# Tuning a nanobody against inorganic diphosphatase

The target is an inorganic diphosphatase from the Bacteroidota/Chlorobiota group.

Target sequence: MPERGTRPLPLDLRALRPLVQDHLRWGAWARCIRQNGITVERPRTTAHPDYPSVIYPLDYGFVPGTLVTDGDPLDVFVGSGTTGLVGAILTTDHRQRDREVKLLYDCTPADVYTAHGFINYDRSLLEGVLVLRRPMARLWDAVEGSQAAR

Starting nanobody, numbered sequentially rather than by an antibody scheme: QVQLVESGGGPVEAGGSLRLSCAASGRSLDGYALAWFRQAPGKEREFLSVLKWLVAITSIADSVKGRFTMSRDPAKITVYLQMNGLKPEDTAVYYCAAVEVANLLNPSDPSIYADWGQGTQVTVSS

Predicted complex (target, then binder):
């Protein structure tokens, strides 16, 4: 698309609304994860079933017993840390014309960048907006100090 | 060190079910993952499943997906392997193992696991 490089991508407030309004639901999603766990369906280094050249850089799965849009369970990337629920990526799939929420659980800052980059590798297919539960600086503090302040 | 004690093995007929238990002690499991492996006579240890303890984040090997499930009971500090549709090929010693999550790079590699139980025998008759 020749216009992409010369204009800012619009911020889609309607796509962001559920996450902003769901700020109070971060606690509810974290509780749901604690209660139901996460089932890893795509371990890191495995190929996407429909796009074999797409290799998952993080464990990817879902929260059992949840239903979101279209009856699918809530999706989650699982990182390499112990940071809990730290954010989400709101994805837009340009081929299927749908939007989904992918949670970021136990992600270090590197894992967050990895998941976001992975989602946005080819924006003609899939785009993702990163929404953090807390500022990135707080995530670094939790990893570095083993809760140095707490 | 995490101390691990497996139980629940024994003889079972083909098509039957067993639930294995692995009781853990010695330290907090908050930063740990627990795994099930098995070893048939003359074979290498085979990865079956792994569970990160703090939240039950599980992954199951393709070879047993649909038949085996892994779970935990936080109150008993115990993980389980539920085995359904057992076949004679499932005959093996089943081991529980522990690794710090920071070291959990390839869960199927037995060499990453620092702590192992003594194992429990499962024998599936035809």
């Amino acid at each position: 698309m020749p216009e992409r490089g010369t204009r800012p991508l619009p911020l889609d407030l309607r796509a962001l609304r559920p996450l902003v309004q769901d700020h109070l639901r971060w606690g509810a999603w974290a509780r749901c994860i604690r209660q139901n766990g996460i089932t890893v369906e795509r371990p890191r280094t495995t190929a996407h079933p429909d796009y074999p050249s797409v290799i998952y850089p993080l464990d990817y799965g879902f929260v059992p017993g949840t239903l979101v849009t279209d009856g699918d369970p809530l999706d989650v990337f699982v990182g390499s840390g112990t940071t809990g629920l730290v954010g989400a990526i709101l994805t837009t799939d340009h081929r299927q014309r749908d939007r989904e929420v992918k949670l970021l659980y136990d992600c270090t800052p590197a894992d967050v960048y990895t998941a976001h980059g992975f989602i946005n590798y080819d924006r003609s297919l899939l785009e993702g907006v990163l929404v953090l539960r807390r500022p990135m600086a707080r995530l670094w503090d939790a990893v570095e100090g083993s809760q140095a302040a707490r | 060190q995490v101390q691990l004690v497996e139980s629940g093995g024994g003889p079972v007929e083909a098509g039957g079910s067993l639930r294995l238990s692995c009781a853990a002690s010695g330290r907090s499991l908050d930063g740990y993952a627990l795994a099930w492996f098995r070893q048939a006579p003359g074979k290498e240890r085979e990865f079956l499943s792994v569970l990160k303890w703090l939240v039950a984040i599980t992954s199951i090997a393709d070879s047993v997906k649909g038949r085996f499930t892994m779970s935990r009971d936080p109150a008993k500090i115990t993980v389980y392997l539920q085995m359904n549709g057992l076949k004679p090929e499932d005959t093996a010693v089943y081991y529980c193992a522990a690794v710090e999550v920071a070291n959990l790079l390839n869960p199927s590699d037995p060499s990453i696991y620092a702590d192992w139980g003594q194992g429990t025998q499962v024998t599936v008759s035809s």

Every structure and effect described here comes from computer prediction, not from measurement.

## 1. Mutant L105V

Q: Could L105V, in the binder's CDR3, give it a tighter hold on the target?

A: Yes, the predicted hold is tighter. L105 only grazes target R44, and the shorter valine makes no lasting contact at all, so the contacts do not explain the gain. This mutant becomes the parent, the design on which further changes are made.

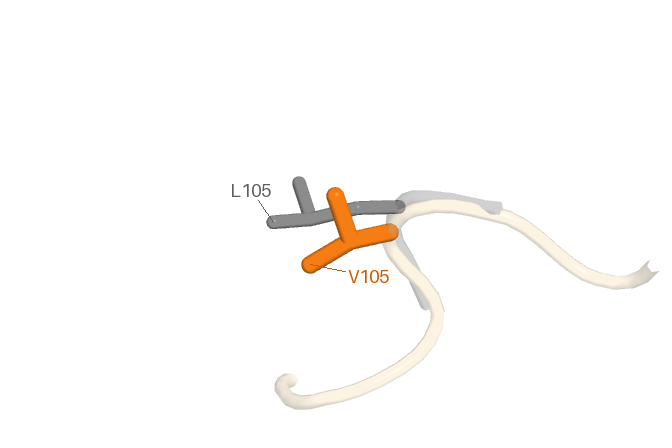
L105V, with no target residue near enough to draw; in the close-ups, old side chains are gray, new ones orange and target residues blue. These views use one predicted model apiece and draw its polar contacts as dashes; the text counts only contacts that most of the models share.

## 2. Mutant K52L, T58L, S59V

Q: Do K52L, T58L and S59V, all in CDR2, reduce binding to the target?

A: Yes, predicted binding falls sharply. In the parent, K52 brushes target V78 and G79, T58 forms backbone hydrogen bonds with target I38 and V40, and S59 rests against V40. With three polar side chains turned hydrophobic, the binder has no reliable placement. No single change can be blamed, and the parent stays.

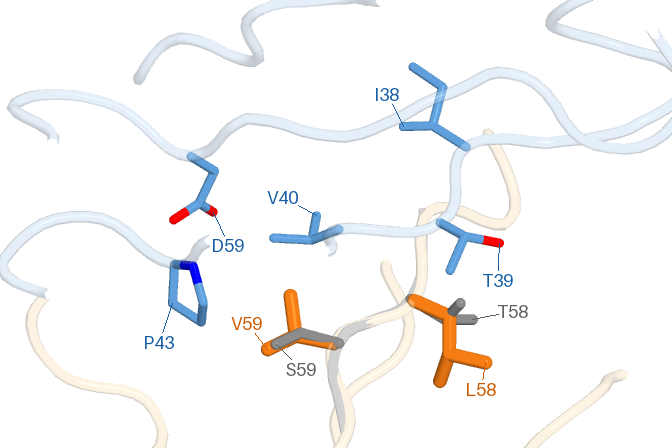
T58L and S59V laid onto the parent's pose, with target I38, T39, V40, P43 and D59.

## 3. Mutant S59E

Q: What does S59E do to the strength of the complex?

A: It weakens the modelled complex. Binder S59 lies against target V40, whereas the glutamate reaches P43 and brings its negative charge close to the target's D59. Binder V55 also loses contact with target R34. Repulsion between the two acids is a likely cause, and the change is dropped.

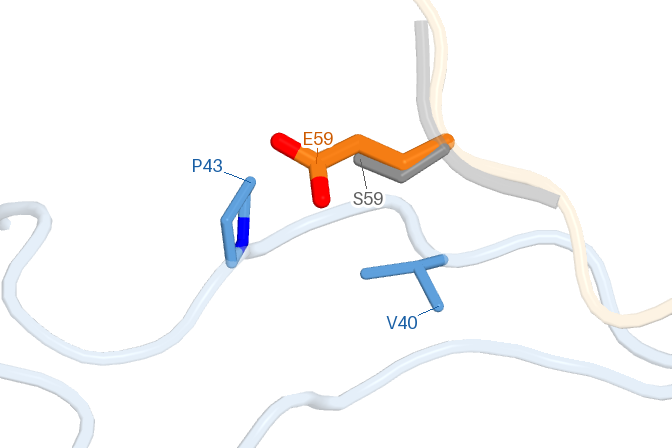
S59E beside target V40 and P43.

## 4. Mutant A56R, T58S, S59A

Q: Could A56R, T58S and S59A together tighten the binder's hold?

A: No, the predicted hold is far looser. Binder A56 and T58 normally pair backbone to backbone with the target strand carrying I38 and V40, with S59 alongside. The mutant has no dependable bound position. A long arginine might crowd this pairing, but the three changes cannot be separated here, and none is kept.

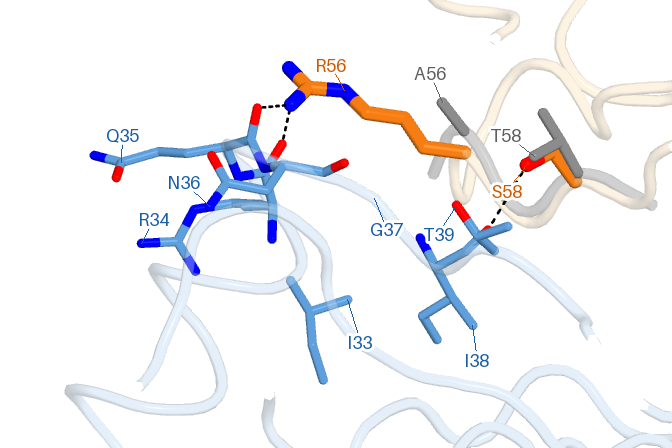
A56R and T58S near the target stretch from I33 to T39.

## 5. Mutant A56I

Q: Does A56I reduce binding to the target?

A: Yes, computed binding drops steeply. The parent's A56 shares a backbone hydrogen bond with target I38, and this change alone leaves the binder without a convincing pose. Where two backbones approach so closely, there is probably little room for more than alanine's methyl group, which would also fit the result with arginine. Alanine stays.

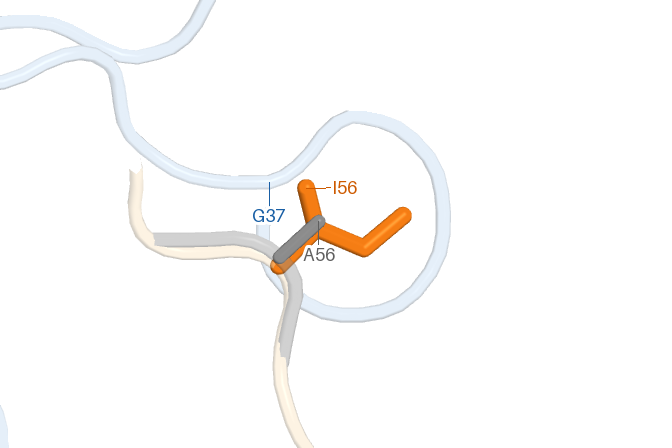
A56I next to target G37.

## 6. Mutant L54Y, V55S, S59K

Q: What do L54Y, V55S and S59K do to the strength of the complex?

A: They are predicted to weaken it greatly. In this parent, L54 has no consistent partner, V55 nestles against I33 and R34 on a target helix, and S59 meets target V40. The mutant cannot be placed with confidence. Serine may be a poor substitute for valine's nonpolar contact, though either of the other changes could matter as much. All three are discarded.

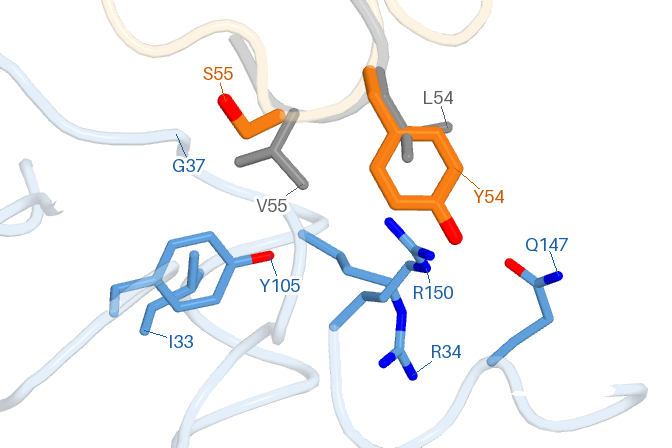
V55S and L54Y laid onto the parent's pose, with target residues including I33, R34, Y105 and R150.

## 7. Mutant T58Q

Q: Could T58Q give the binder a firmer grip?

A: No, the predicted grip stays similar. Glutamine keeps threonine's backbone hydrogen bonds to target I38 and V40, although binder V55 loses touch with target R34. Because these bonds use main-chain atoms, the side chain at 58 seems to have some freedom. The parent keeps T58.

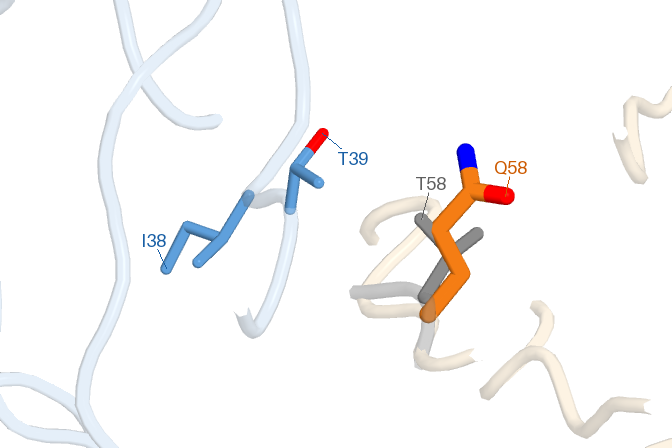
T58Q alongside target I38 and T39.

## 8. Mutant A56T, I57M, T58S

Q: Do A56T, I57M and T58S reduce binding?

A: Yes, modelled binding is much poorer. In the parent, A56 and T58 supply the backbone pairing, while I57 between them fits against target I38, V78 and Y105. No trustworthy pose remains after the changes. Threonine branches close to the backbone, as isoleucine does, so it may repeat the trouble with A56I, but its part is not isolated. The parent is unchanged.

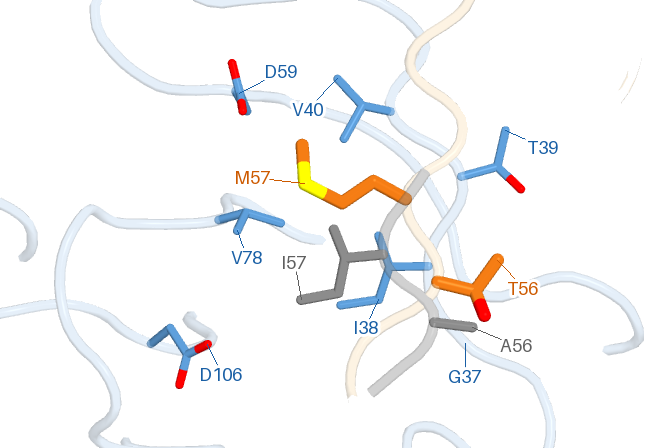
I57M and A56T laid onto the parent's pose, with target residues including G37, I38, V40 and V78.

## 9. Mutant S59D

Q: What does S59D do to the strength of the complex?

A: It severely weakens the predicted complex. Serine sits against target V40, but with aspartate the binder finds no well-defined position. Both acids have now done harm here, suggesting that negative charge is unwelcome near the target's D59. The contacts do not show why the shorter acid fares worse. Serine is retained.

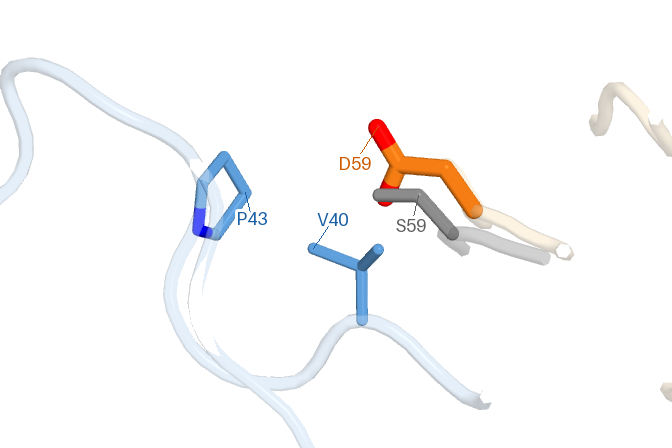
S59D beside target V40 and P43.

## 10. Mutant K52R

Q: Could K52R give the binder a tighter hold on the target?

A: Yes, a tighter hold is predicted. Lysine only skims target V78 and G79, whereas arginine forms a salt bridge with target D59 and a hydrogen bond to the backbone of G79. The charge is the same, so the gain probably comes from arginine's longer reach and its broad tip, which can donate hydrogen bonds to several partners. This mutant is the new parent.

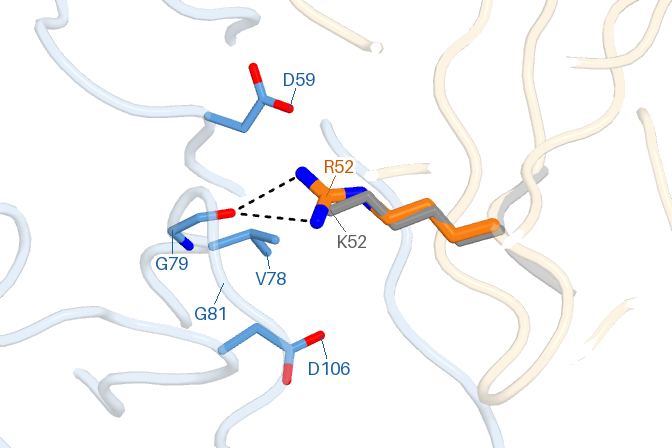
K52R among target D59, V78, G79, G81 and D106.

## 11. Mutant L54M, I57L, S59Y

Q: Do L54M, I57L and S59Y reduce binding to the target?

A: Yes, expected binding declines drastically. The parent's L54 lightly touches target R150, I57 fits against target I38, V78 and Y105, and S59 meets V40. The mutant has no credible bound arrangement. Reshaping the side chain at 57 or adding a large ring at 59 could each spoil the fit, and this mutant cannot tell them apart. It is set aside.

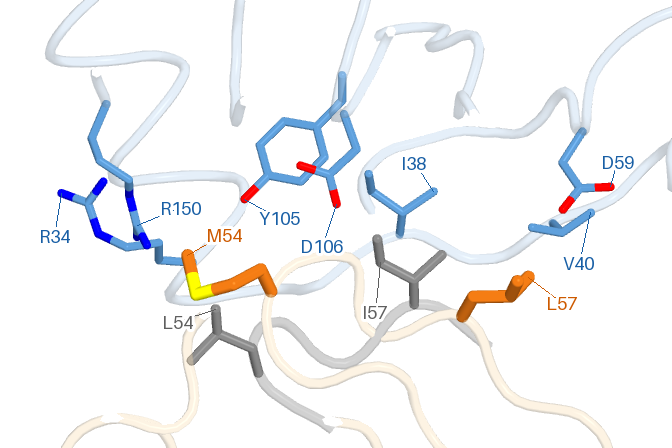
I57L and L54M with target residues including I38, V40, Y105 and R150.

## 12. Mutant G31N, T58V, P107R

Q: What do G31N in CDR1, T58V in CDR2 and P107R in CDR3 do to the strength of the complex?

A: They strengthen the modelled complex. Neither G31 nor P107 has a stable contact in the parent. Now N31 grazes target T82, and R107 forms a salt bridge with target D59. V58 preserves the backbone bonds to target I38 and V40, and valine is generally comfortable in a strand. The new salt bridge is an appealing explanation, but the credit belongs to the set, and all three changes enter the parent.

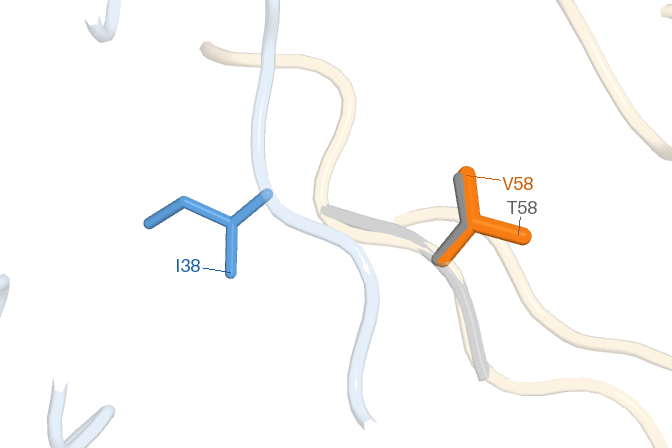
T58V next to target I38.

## 13. Mutant L54S, A56E, I57L

Q: Could L54S, A56E and I57L tighten the binder's hold?

A: No, the computed hold is much looser. In the current parent, L54 leans on target R150, A56 bonds to the backbone of target I38, and I57 occupies its hydrophobic patch. Changing all three leaves the binding position uncertain. The result fits a need for a small residue at 56, without proving it, and the parent stands.

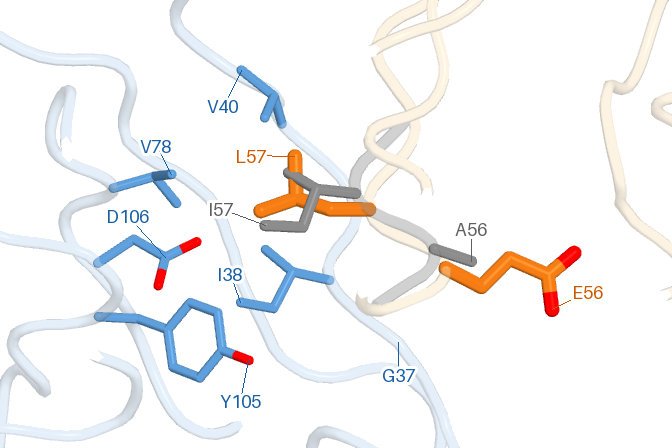
I57L and A56E with target residues including G37, I38, V78 and Y105.

## 14. Mutant V105A

Q: Does V105A reduce binding to the target?

A: No, predicted binding holds about level. In this parent, binder V105 makes only a glancing contact with target R44, and alanine makes no persistent one. The position appears to contribute little directly. Valine stays.

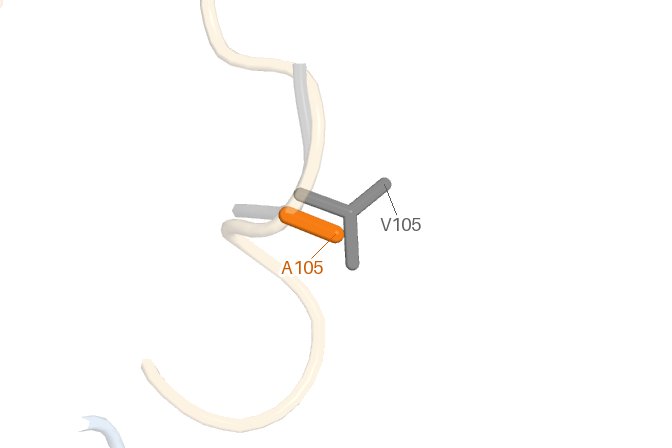
V105A, with no target residue close enough to be drawn.

## 15. Mutant N31L, L54I, R107K

Q: What do N31L, L54I and R107K do to the strength of the complex?

A: They weaken it greatly in the prediction. L31 makes fuller contact with target T82 than asparagine does, I54 loses leucine's contact with target R150, and K107 keeps the salt bridge to target D59. The lost contact, or lysine's more limited hydrogen bonding, may contribute, but these modest differences do not account for so large a fall. None of the changes is kept.

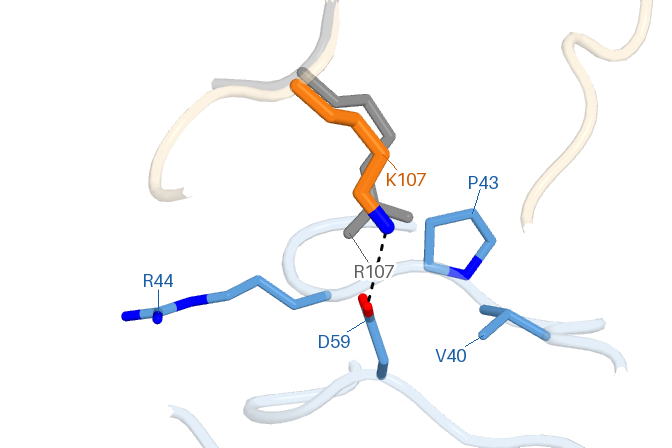
R107K near target V40, P43, R44 and D59.

## 16. Mutant I57L

Q: Could I57L by itself give the binder a tighter hold?

A: No, the predicted hold is far looser. Isoleucine fits against target I38, V78 and Y105, while leucine leaves the binder with no reliable pose. The two are equally large and similarly hydrophobic but branch at different carbons, so shape seems to be what matters. This change may be enough to explain the losses in mutants 11 and 13. Isoleucine stays.

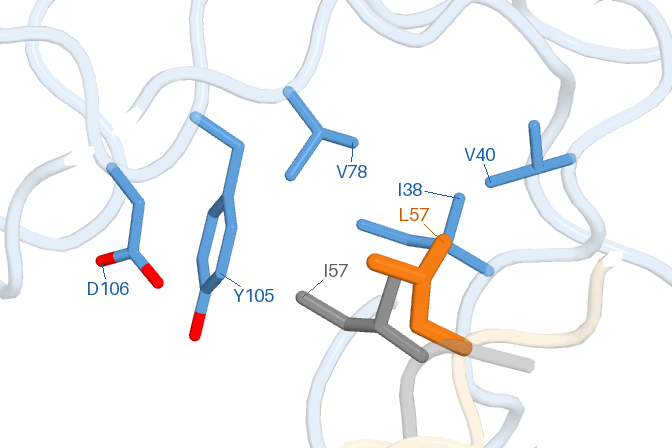
I57L among target I38, V40, V78, Y105 and D106.

## What the predictions favor

The best design is mutant 12, which carries G31N, K52R, T58V, L105V and P107R. Its interface is modelled with confidence, and its predicted binding is far better than that of the starting nanobody.

Final sequence: QVQLVESGGGPVEAGGSLRLSCAASGRSLDNYALAWFRQAPGKEREFLSVLRWLVAIVSIADSVKGRFTMSRDPAKITVYLQMNGLKPEDTAVYYCAAVEVANLVNRSDPSIYADWGQGTQVTVSS

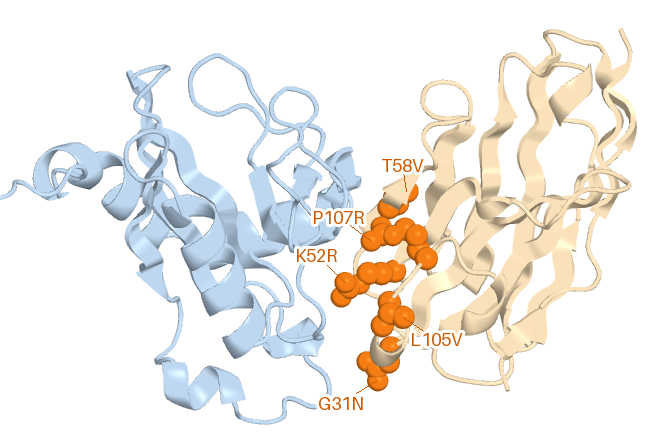
The whole final complex, with the target pale blue, the binder pale orange and side chains that differ from the start as orange spheres.

The predictions favor a CDR2 that pairs its backbone with the target strand at I38 and V40. This calls for small alanine at binder position 56 and isoleucine at 57, against target I38, V78 and Y105. Position 58 is more forgiving, accepting threonine, glutamine or valine. On either side, binder V55 covers target I33 and R34, L54 meets R150, and the small, neutral S59 meets V40, though 54 and 55 are never changed alone.

Around this core, the predictions favor arginines facing the target's acids. In the final complex, binder R107 pairs with target D59, while R52 now pairs with target D106 and keeps its hydrogen bond to the backbone of G79. The changes to avoid are added bulk at binder position 56, an acid at 59, and even a swap as mild as leucine at 57.